# Mutating a nanobody against hemerythrin

The target is hemerythrin from Spirochaetota, possibly a single domain of it: MPIFEWDKDFEVTVETFNEQHRYLVSLINNLYNEMKAGKGSAYMEKLLDELVVYAASHFQNEEEMMDKHQFPELEIHRNEHENFKSRLKELCKNYYNKKSKLEIETFQFLKNWLSRHILGLDQKYSEFFRGKL

The starting nanobody, numbered sequentially along the chain: QVQLQESGGGLVQAGGSLRLSCAKSGRTSGIYKDGWFRQAPGKEREFVAAIVPYLDLTNYADSVKGRFTILRDKGMNTAYLQMNSLEPEDTAVYYCAAAAGFSSREEGYDFWGQGTQVTVSS

The two are predicted to dock like this:
């Protein structure tokens, strides 16, 4: 039963981004708990709205910080952010079209994003910023 | 706070067109979704259209698909509803709405306009 607990492996050197990453983890955990209670479908609209707000704010903040400090892999991060945005748009469309099992698909998407992006790619800017902030 | 003001309503013959505008003023940062709703006499308010500009995503009620288009001004805090091929059943008070918070579909809009009357005659 995957419940994501925040630990030091998620941490990056920019504390504001840690707060935003913890918020995403909480959304994932809430979705999981709602799915266990048989309420995953009812939670989906709220979750998708919160993901739009999260992405619009968080990705801009990350890209601005990377650009300000001339992080060499900024464009790789921008591309990953655009992929998330495209996937989120697809999930929203599927929600409005009442696609079944959307909460499961969304949970797997967010789980993979957390693992591959936050635990992977974001650690590279954390290394880069070490001692600079 | 955010204040919403609709304009562009009025009387139109069936088959005609109208464009509604929704101007937003005040602290509009953080608004991520615009919507249009309508309420005919004796009926509950119903969803018409929504736009999420960040995703370039629009959604429409089945009853208006292909006839109505929701739009938003680039660089301006104005949303529009282009209404074509109007029918008498489109007669209603139209409300614009905006969301800055977390919500269900009807509760996902934090700010509401006062409404503008659209009347479609036979």
């Amino acid at each position: 039963m995957p419940i994501f607990e925040w630990d030091k492996d998620f941490e990056v050197t920019v504390e504001t981004f840690n707060e935003q990453h913890r918020y995403l983890v909480s959304l994932i955990n809430n979705l999981y708990n709602e799915m266990k209670a048989g309420k995953g479908s009812a939670y989906m609209e709220k979750l998708l709205d919160e993901l739009v707000v999260y992405a619009a704010s968080h990705f801009q903040n990350e890209e601005e910080m990377m650009d300000k400090h001339q992080f060499p892999e900024l464009e790789i991060h921008r591309n990953e952010h655009e992929n998330f945005k495209s996937r989120l748009k697809e999930l929203c469309k599927n929600y409005y079209n009442k696609k079944s099992k959307l909460e499961i698909e969304t949970f797997q998407f967010l789980k993979n994003w957390l693992s591959r992006h936050i635990l992977g790619l974001d650690q590279k800017y954390s290394e880069f910023f070490r001692g600079k902030l | 706070q955010v204040q919403l003001q609709e304009s562009g309503g009025g009387l139109v013959q069936a088959g005609g067109s109208l464009r509604l505008s929704c101007a937003k003023s005040g602290r509009t940062s953080g608004i991520y979704k615009d919507g249009w709703f309508r309420q005919a006499p004796g009926k509950e308010r119903e969803f018409v259209a929504a736009i999420v500009p960040y995703l370039d995503l629009t959604n429409y009620a089945d009853s208006v698909k292909g006839r109505f288009t929701i739009l938003r001004d680039k660089g301006m805090n104005t949303a529009y509803l282009q209404m074509n091929s109007l029918e008498p059943e489109d007669t209603a008070v139209y409300y614009c709405a905006a969301a800055a918070g977390f919500s269900s579909r009807e509760e996902g809009y934090d700010f509401w306009g006062q409404g503008t009357q659209v009347t479609v005659s036979s």

All structures and binding effects here are inferred by computation, and none is measured.

## L55E + N59R + S104N

With L55E + N59R + S104N, predicted affinity falls far below that of the starting design. In the binder's CDR2, Leu55 originally lies against target Val52, Leu88 and Lys89, and Asn59 against target Tyr96, while Ser104 in CDR3 has no steady partner. The variant cannot be placed with confidence. A charge in leucine's largely nonpolar site is a plausible cause, though the mutations are not separated.

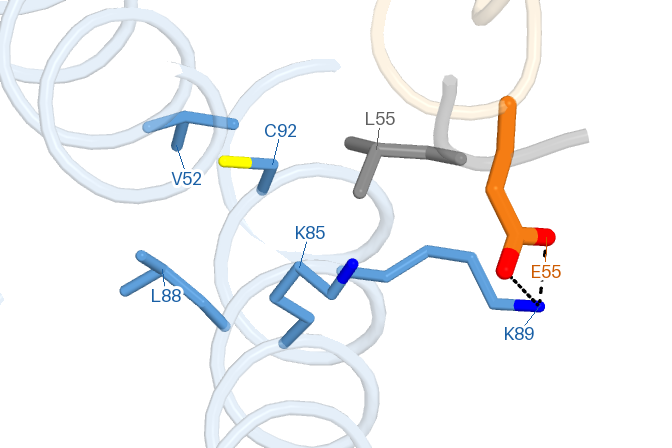
L55E near target Val52, Leu88 and Lys89, with the old side chain gray, the new one orange and target residues blue. Throughout, dashed lines are the polar contacts of just the one model drawn; the text counts only contacts that most of the models share.

## V52I

V52I is predicted to be beneficial and becomes the running best. This CDR2 residue rests on the target's own Val52 both before and after the mutation. The extra carbon may fill the space better, but the contacts show no new partner to explain the gain.

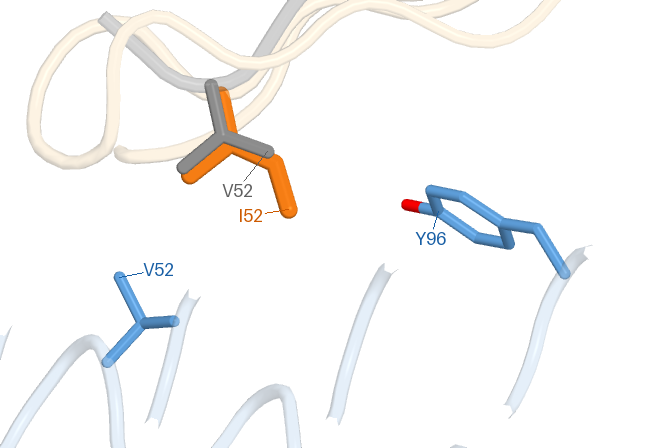
Binder V52I beside target Val52 and Tyr96.

## Y32I + L55Y + G101K

By the model, Y32I + L55Y + G101K is far less likely to bind than the running best. Tyr32 in CDR1 had covered target Val52 and Val53, Leu55 had sat against target Leu88 and its neighbors, and Gly101 in CDR3 had grazed target Val53. No reliable pose emerges. Shrinking one packing residue while enlarging another could spoil the fit.

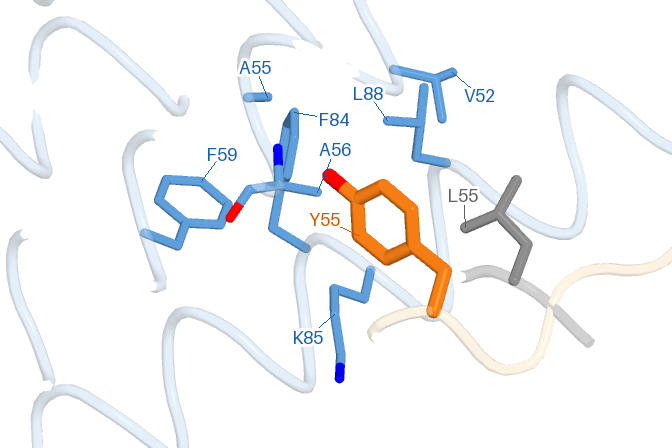
L55Y with target Val52, Phe84, Lys85 and Leu88.

## G101K

On its own, G101K is predicted to be neutral, so the running best stands. Lysine leans on target Val53, which glycine only brushed, but binder Tyr54 loses its backbone hydrogen bond to target Lys85. These effects may cancel. The result also suggests that the preceding loss involved position 32 or 55.

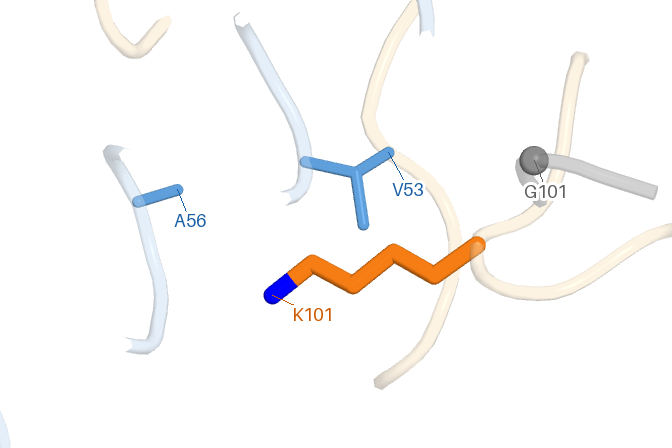
G101K next to target Val53 and Ala56.

## L57E

Predicted affinity falls sharply with L57E. Leu57 in CDR2 lies across target Cys92, Lys93 and Tyr96. Glutamate forms a salt bridge with Lys93 and touches Lys89, but leaves the cysteine and tyrosine. Binder Tyr54 and Leu55 also lose their backbone hydrogen bonds to the target.

New contacts elsewhere, including binder Lys33 pairing with target Glu45, do not make up the difference. An exposed salt bridge is probably a poor trade for nonpolar burial here.

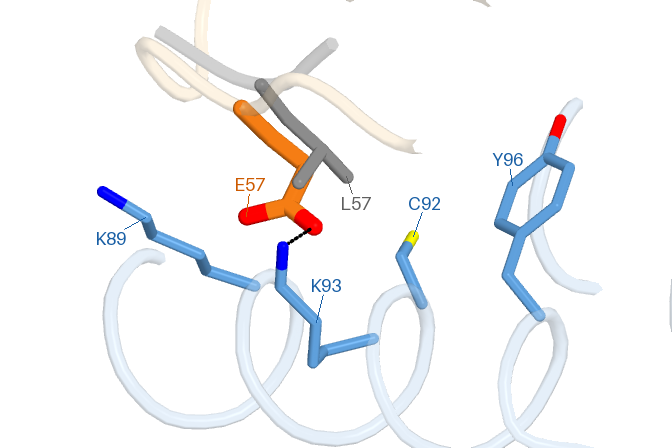
L57E among target Lys89, Cys92, Lys93 and Tyr96.

## A99G + G101K + F102I

The CDR3 combination A99G + G101K + F102I is more likely to bind, by the model, and takes over as the running best. Phe102, which met target Tyr23 and Glu50 in the starting design, has no steady partner in the V52I background. Ile102 settles against target Glu45, Leu48, Cys92, Tyr95 and Tyr96, with backbone hydrogen bonds to Asp49 and Tyr96.

Position 101 shifts its light contact from target Val53 to Asp49, and position 99 stays off the target. Binder Arg105 gains a salt bridge to target Glu45, while binder Lys33 loses its own to Asp49. Isoleucine's fit into this nonpolar patch is an attractive explanation, perhaps helped by a more flexible loop, but credit belongs to the set.

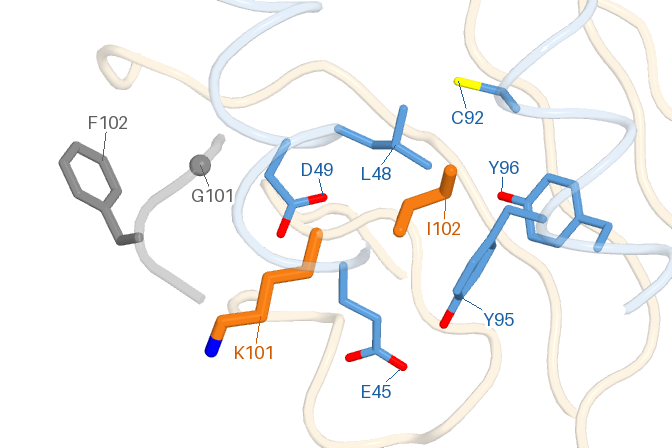
F102I and G101K, with the old binder laid onto the new pose, near target Glu45, Leu48, Asp49, Tyr95 and Tyr96.

## K101G

The reversion K101G is predicted to be deleterious, so lysine stays. Either residue only skims target Asp49, yet with glycine, binder Tyr32 loses its hydrogen bond to Asp49 and its packing there and on target Val52. Binder Ser103 picks up target Glu45.

Lysine thus appears useful in this loop, although it was neutral earlier. It may steady the local arrangement or complement the nearby negative charge.

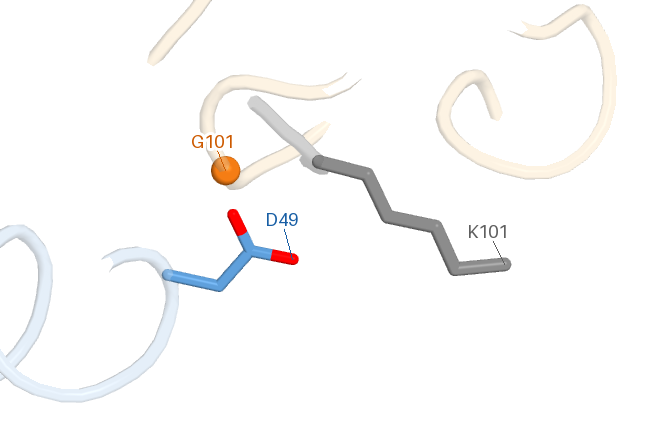
K101G beside target Asp49.

## I52L + L55I + I102Q

I52L + L55I + I102Q brings a steep fall in predicted affinity. Leu52 presses on target Val52, which Ile52 now only brushes, and Ile55 keeps leucine's partners, target Leu88, Lys89 and Cys92. Gln102, however, holds none of isoleucine's contacts.

The pose shifts, and binder Arg105 parts from target Glu45, while binder Lys33 and Asp56 form salt bridges. Losing the nonpolar anchor at 102 is the likeliest cause, though it is not isolated.

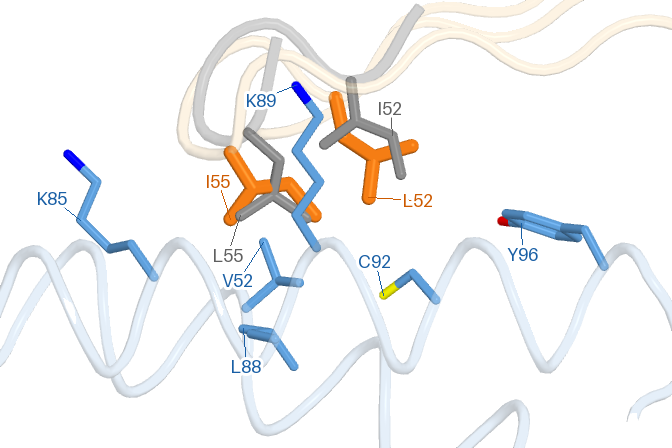
L55I and I52L near target Val52, Leu88, Lys89 and Cys92.

## L55F

L55F makes the nanobody less likely to bind, by the model. Phenylalanine keeps target Leu88 and Lys89, trades Cys92 for Val52 and Lys85, and makes a backbone hydrogen bond to Lys89 as binder Asp56 loses one. The ring reaches farther, but it probably fits this site less well than leucine does.

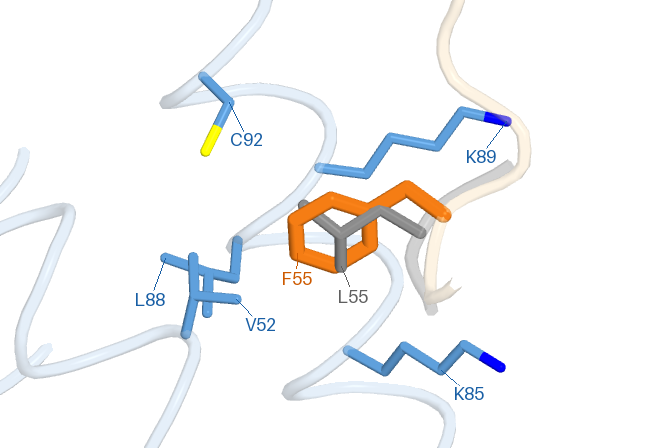
L55F with target Val52, Lys85, Leu88, Lys89 and Cys92.

## I52T + L55F + D56G

For I52T + L55F + D56G, the model predicts a strongly deleterious effect and finds no dependable pose. Ile52 had lightly touched target Val52 and Tyr96, Leu55 had packed around target Leu88, and the Asp56 backbone had bonded to target Lys89. Since L55F alone costs less, the polar threonine, the flexible glycine or both probably add to the damage.

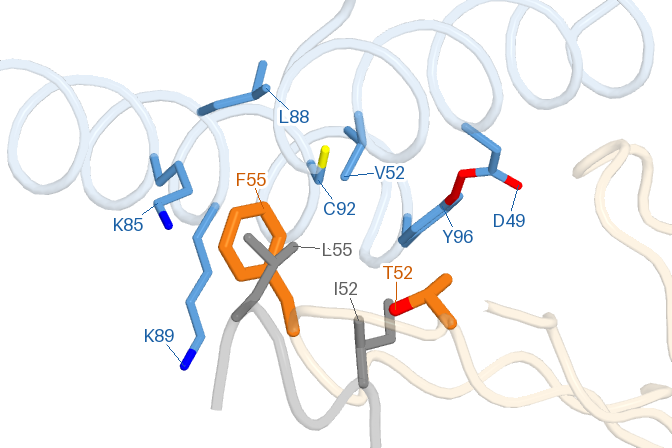
L55F and I52T near target Val52, Leu88, Lys89 and Tyr96.

## Y54L + S103A + G108A

Predicted affinity rises with Y54L + S103A + G108A, making this variant the running best. Leu54 in CDR2 keeps tyrosine's packing on target Ala55, Ala56 and Lys85, without the backbone hydrogen bond. In CDR3, Ala103 grazes target Glu45 and Tyr95 as serine did, and position 108 remains out of contact.

Binder Tyr32 moves from target Asp49 toward Ala56, and binder Leu55 from target Cys92 toward Lys85. A compact leucine may suit the alanine surface, or the new alanines may stiffen CDR3. The contacts cannot decide between these.

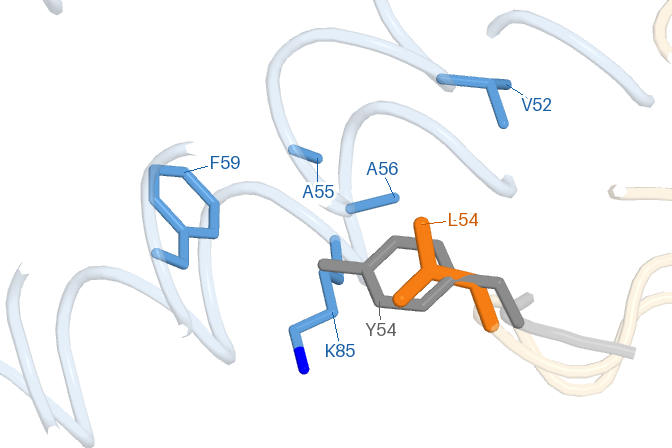
Y54L against target Ala55, Ala56 and Lys85.

## L54M

L54M leaves predicted affinity about where it was, and leucine is retained. Methionine covers the same target Ala55, Ala56 and Lys85 and also reaches target Val52. The site seems to accept either aliphatic side chain, with no evident reward for the extra reach.

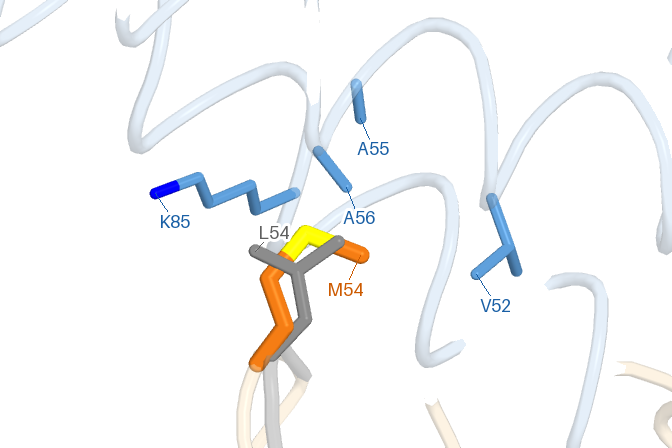
L54M against target Val52, Ala55, Ala56 and Lys85.

## L55S

The model finds L55S much less likely to bind and cannot settle on a pose. Leu55 had nestled among target Lys85, Leu88 and Lys89, where the lysines' hydrocarbon stems offer nonpolar surface. Serine is presumably too short and polar to fill that space. Together with L55F, this points to a need for both hydrophobicity and the appropriate size.

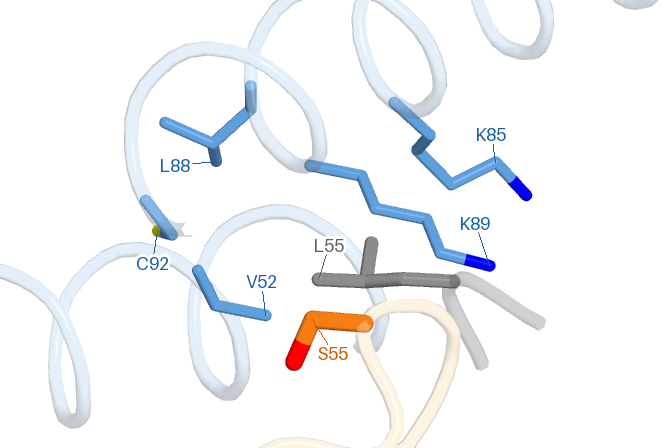
L55S near target Lys85, Leu88 and Lys89.

## L57M + I102N + A103M

A large drop in predicted affinity follows L57M + I102N + A103M. Met57 preserves leucine's contacts with target Lys89, Cys92, Lys93 and Tyr96. Asn102 gives up isoleucine's packing on target Leu48 and Tyr95 and its backbone hydrogen bonds, while Met103 loses alanine's slight contacts.

The binder shifts, again exchanging its Arg105 salt bridge to target Glu45 for one between its Lys33 and target Asp49. The resemblance to the I102Q variant implicates a polar residue at 102, although the bulkier Met103 may contribute.

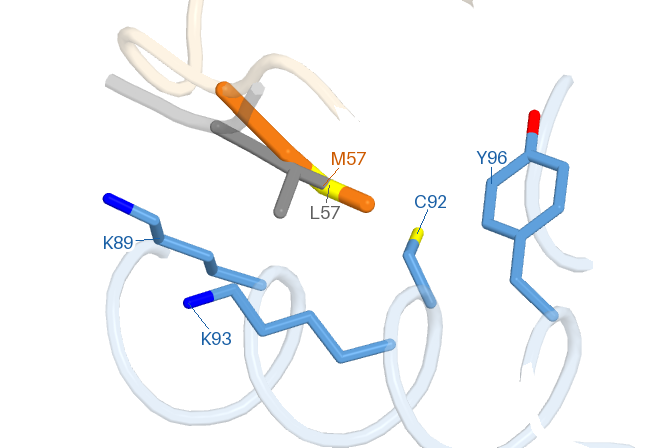
L57M across target Lys89, Cys92, Lys93 and Tyr96.

## Y32I + L57Q + I102Y

Y32I + L57Q + I102Y is predicted to be highly deleterious, and no trustworthy pose results. Tyr32 had covered target Val52, Val53 and Ala56, Leu57 the patch around target Cys92, and Ile102 target Leu48 and Tyr95. These positions become smaller, more polar and bulkier, respectively, so any of them could be responsible.

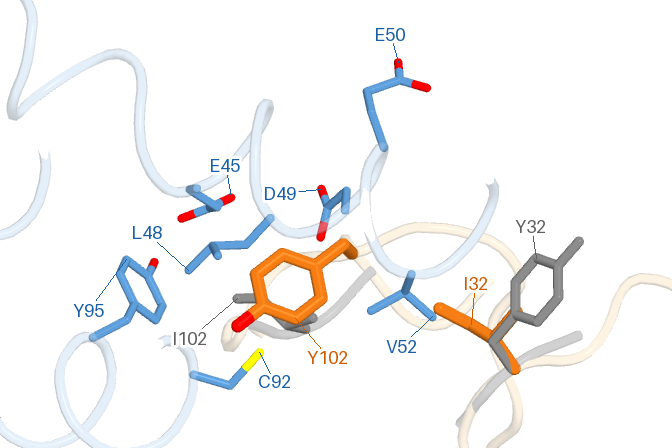
I102Y and Y32I, with the variant laid onto the earlier design's pose, near target Leu48, Asp49, Val52 and Tyr95.

## What this target wants from a binder

The best design carries V52I + Y54L + A99G + G101K + F102I + S103A + G108A. Its modelled interface is confident, and its predicted affinity is far above that of the start.

Final sequence: QVQLQESGGGLVQAGGSLRLSCAKSGRTSGIYKDGWFRQAPGKEREFVAAIIPLLDLTNYADSVKGRFTILRDKGMNTAYLQMNSLEPEDTAVYYCAAGAKIASREEAYDFWGQGTQVTVSS

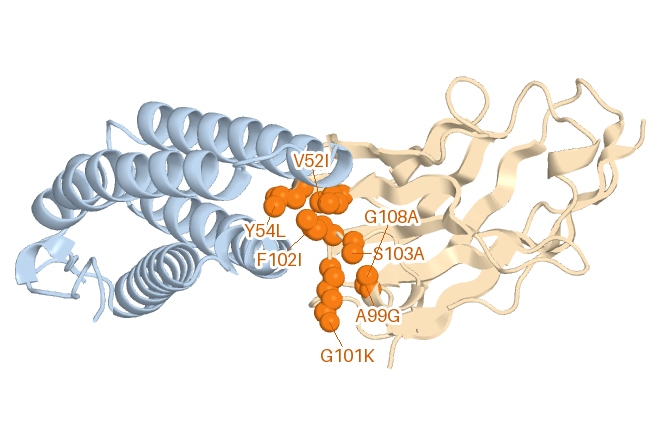
The final complex, with the target pale blue, the binder pale orange and side chains that differ from the start as orange spheres.

The predictions favor medium-sized aliphatic side chains laid against the target's helices. In CDR2, that means leucine or methionine at 54 over target Ala55 and Ala56, Leu55 against target Leu88 and the flanking lysines, and Leu57 over target Cys92 and Tyr96. Isoleucine is preferred to valine at binder position 52, despite little contact in the final pose. The binder's Asp56 backbone bonds to target Lys89, and its Asn59 rests on target Tyr96.

In CDR3, the predictions favor Ile102 against target Leu48 and Tyr95, with Lys101 and Arg105 facing the acidic target Asp49 and Glu45. Tyr32 in CDR1 covers target Val52, Val53 and Ala56. The case for Tyr32 and Ile102 rests on combined mutations, and Arg105 is never varied.

The clearest things to avoid are a small polar or aromatic residue at 55, glutamate at 57 and glycine at 101 in the remodelled loop, with polar residues at 102 also suspect. On this surface, new salt bridges do not appear to repay lost nonpolar packing.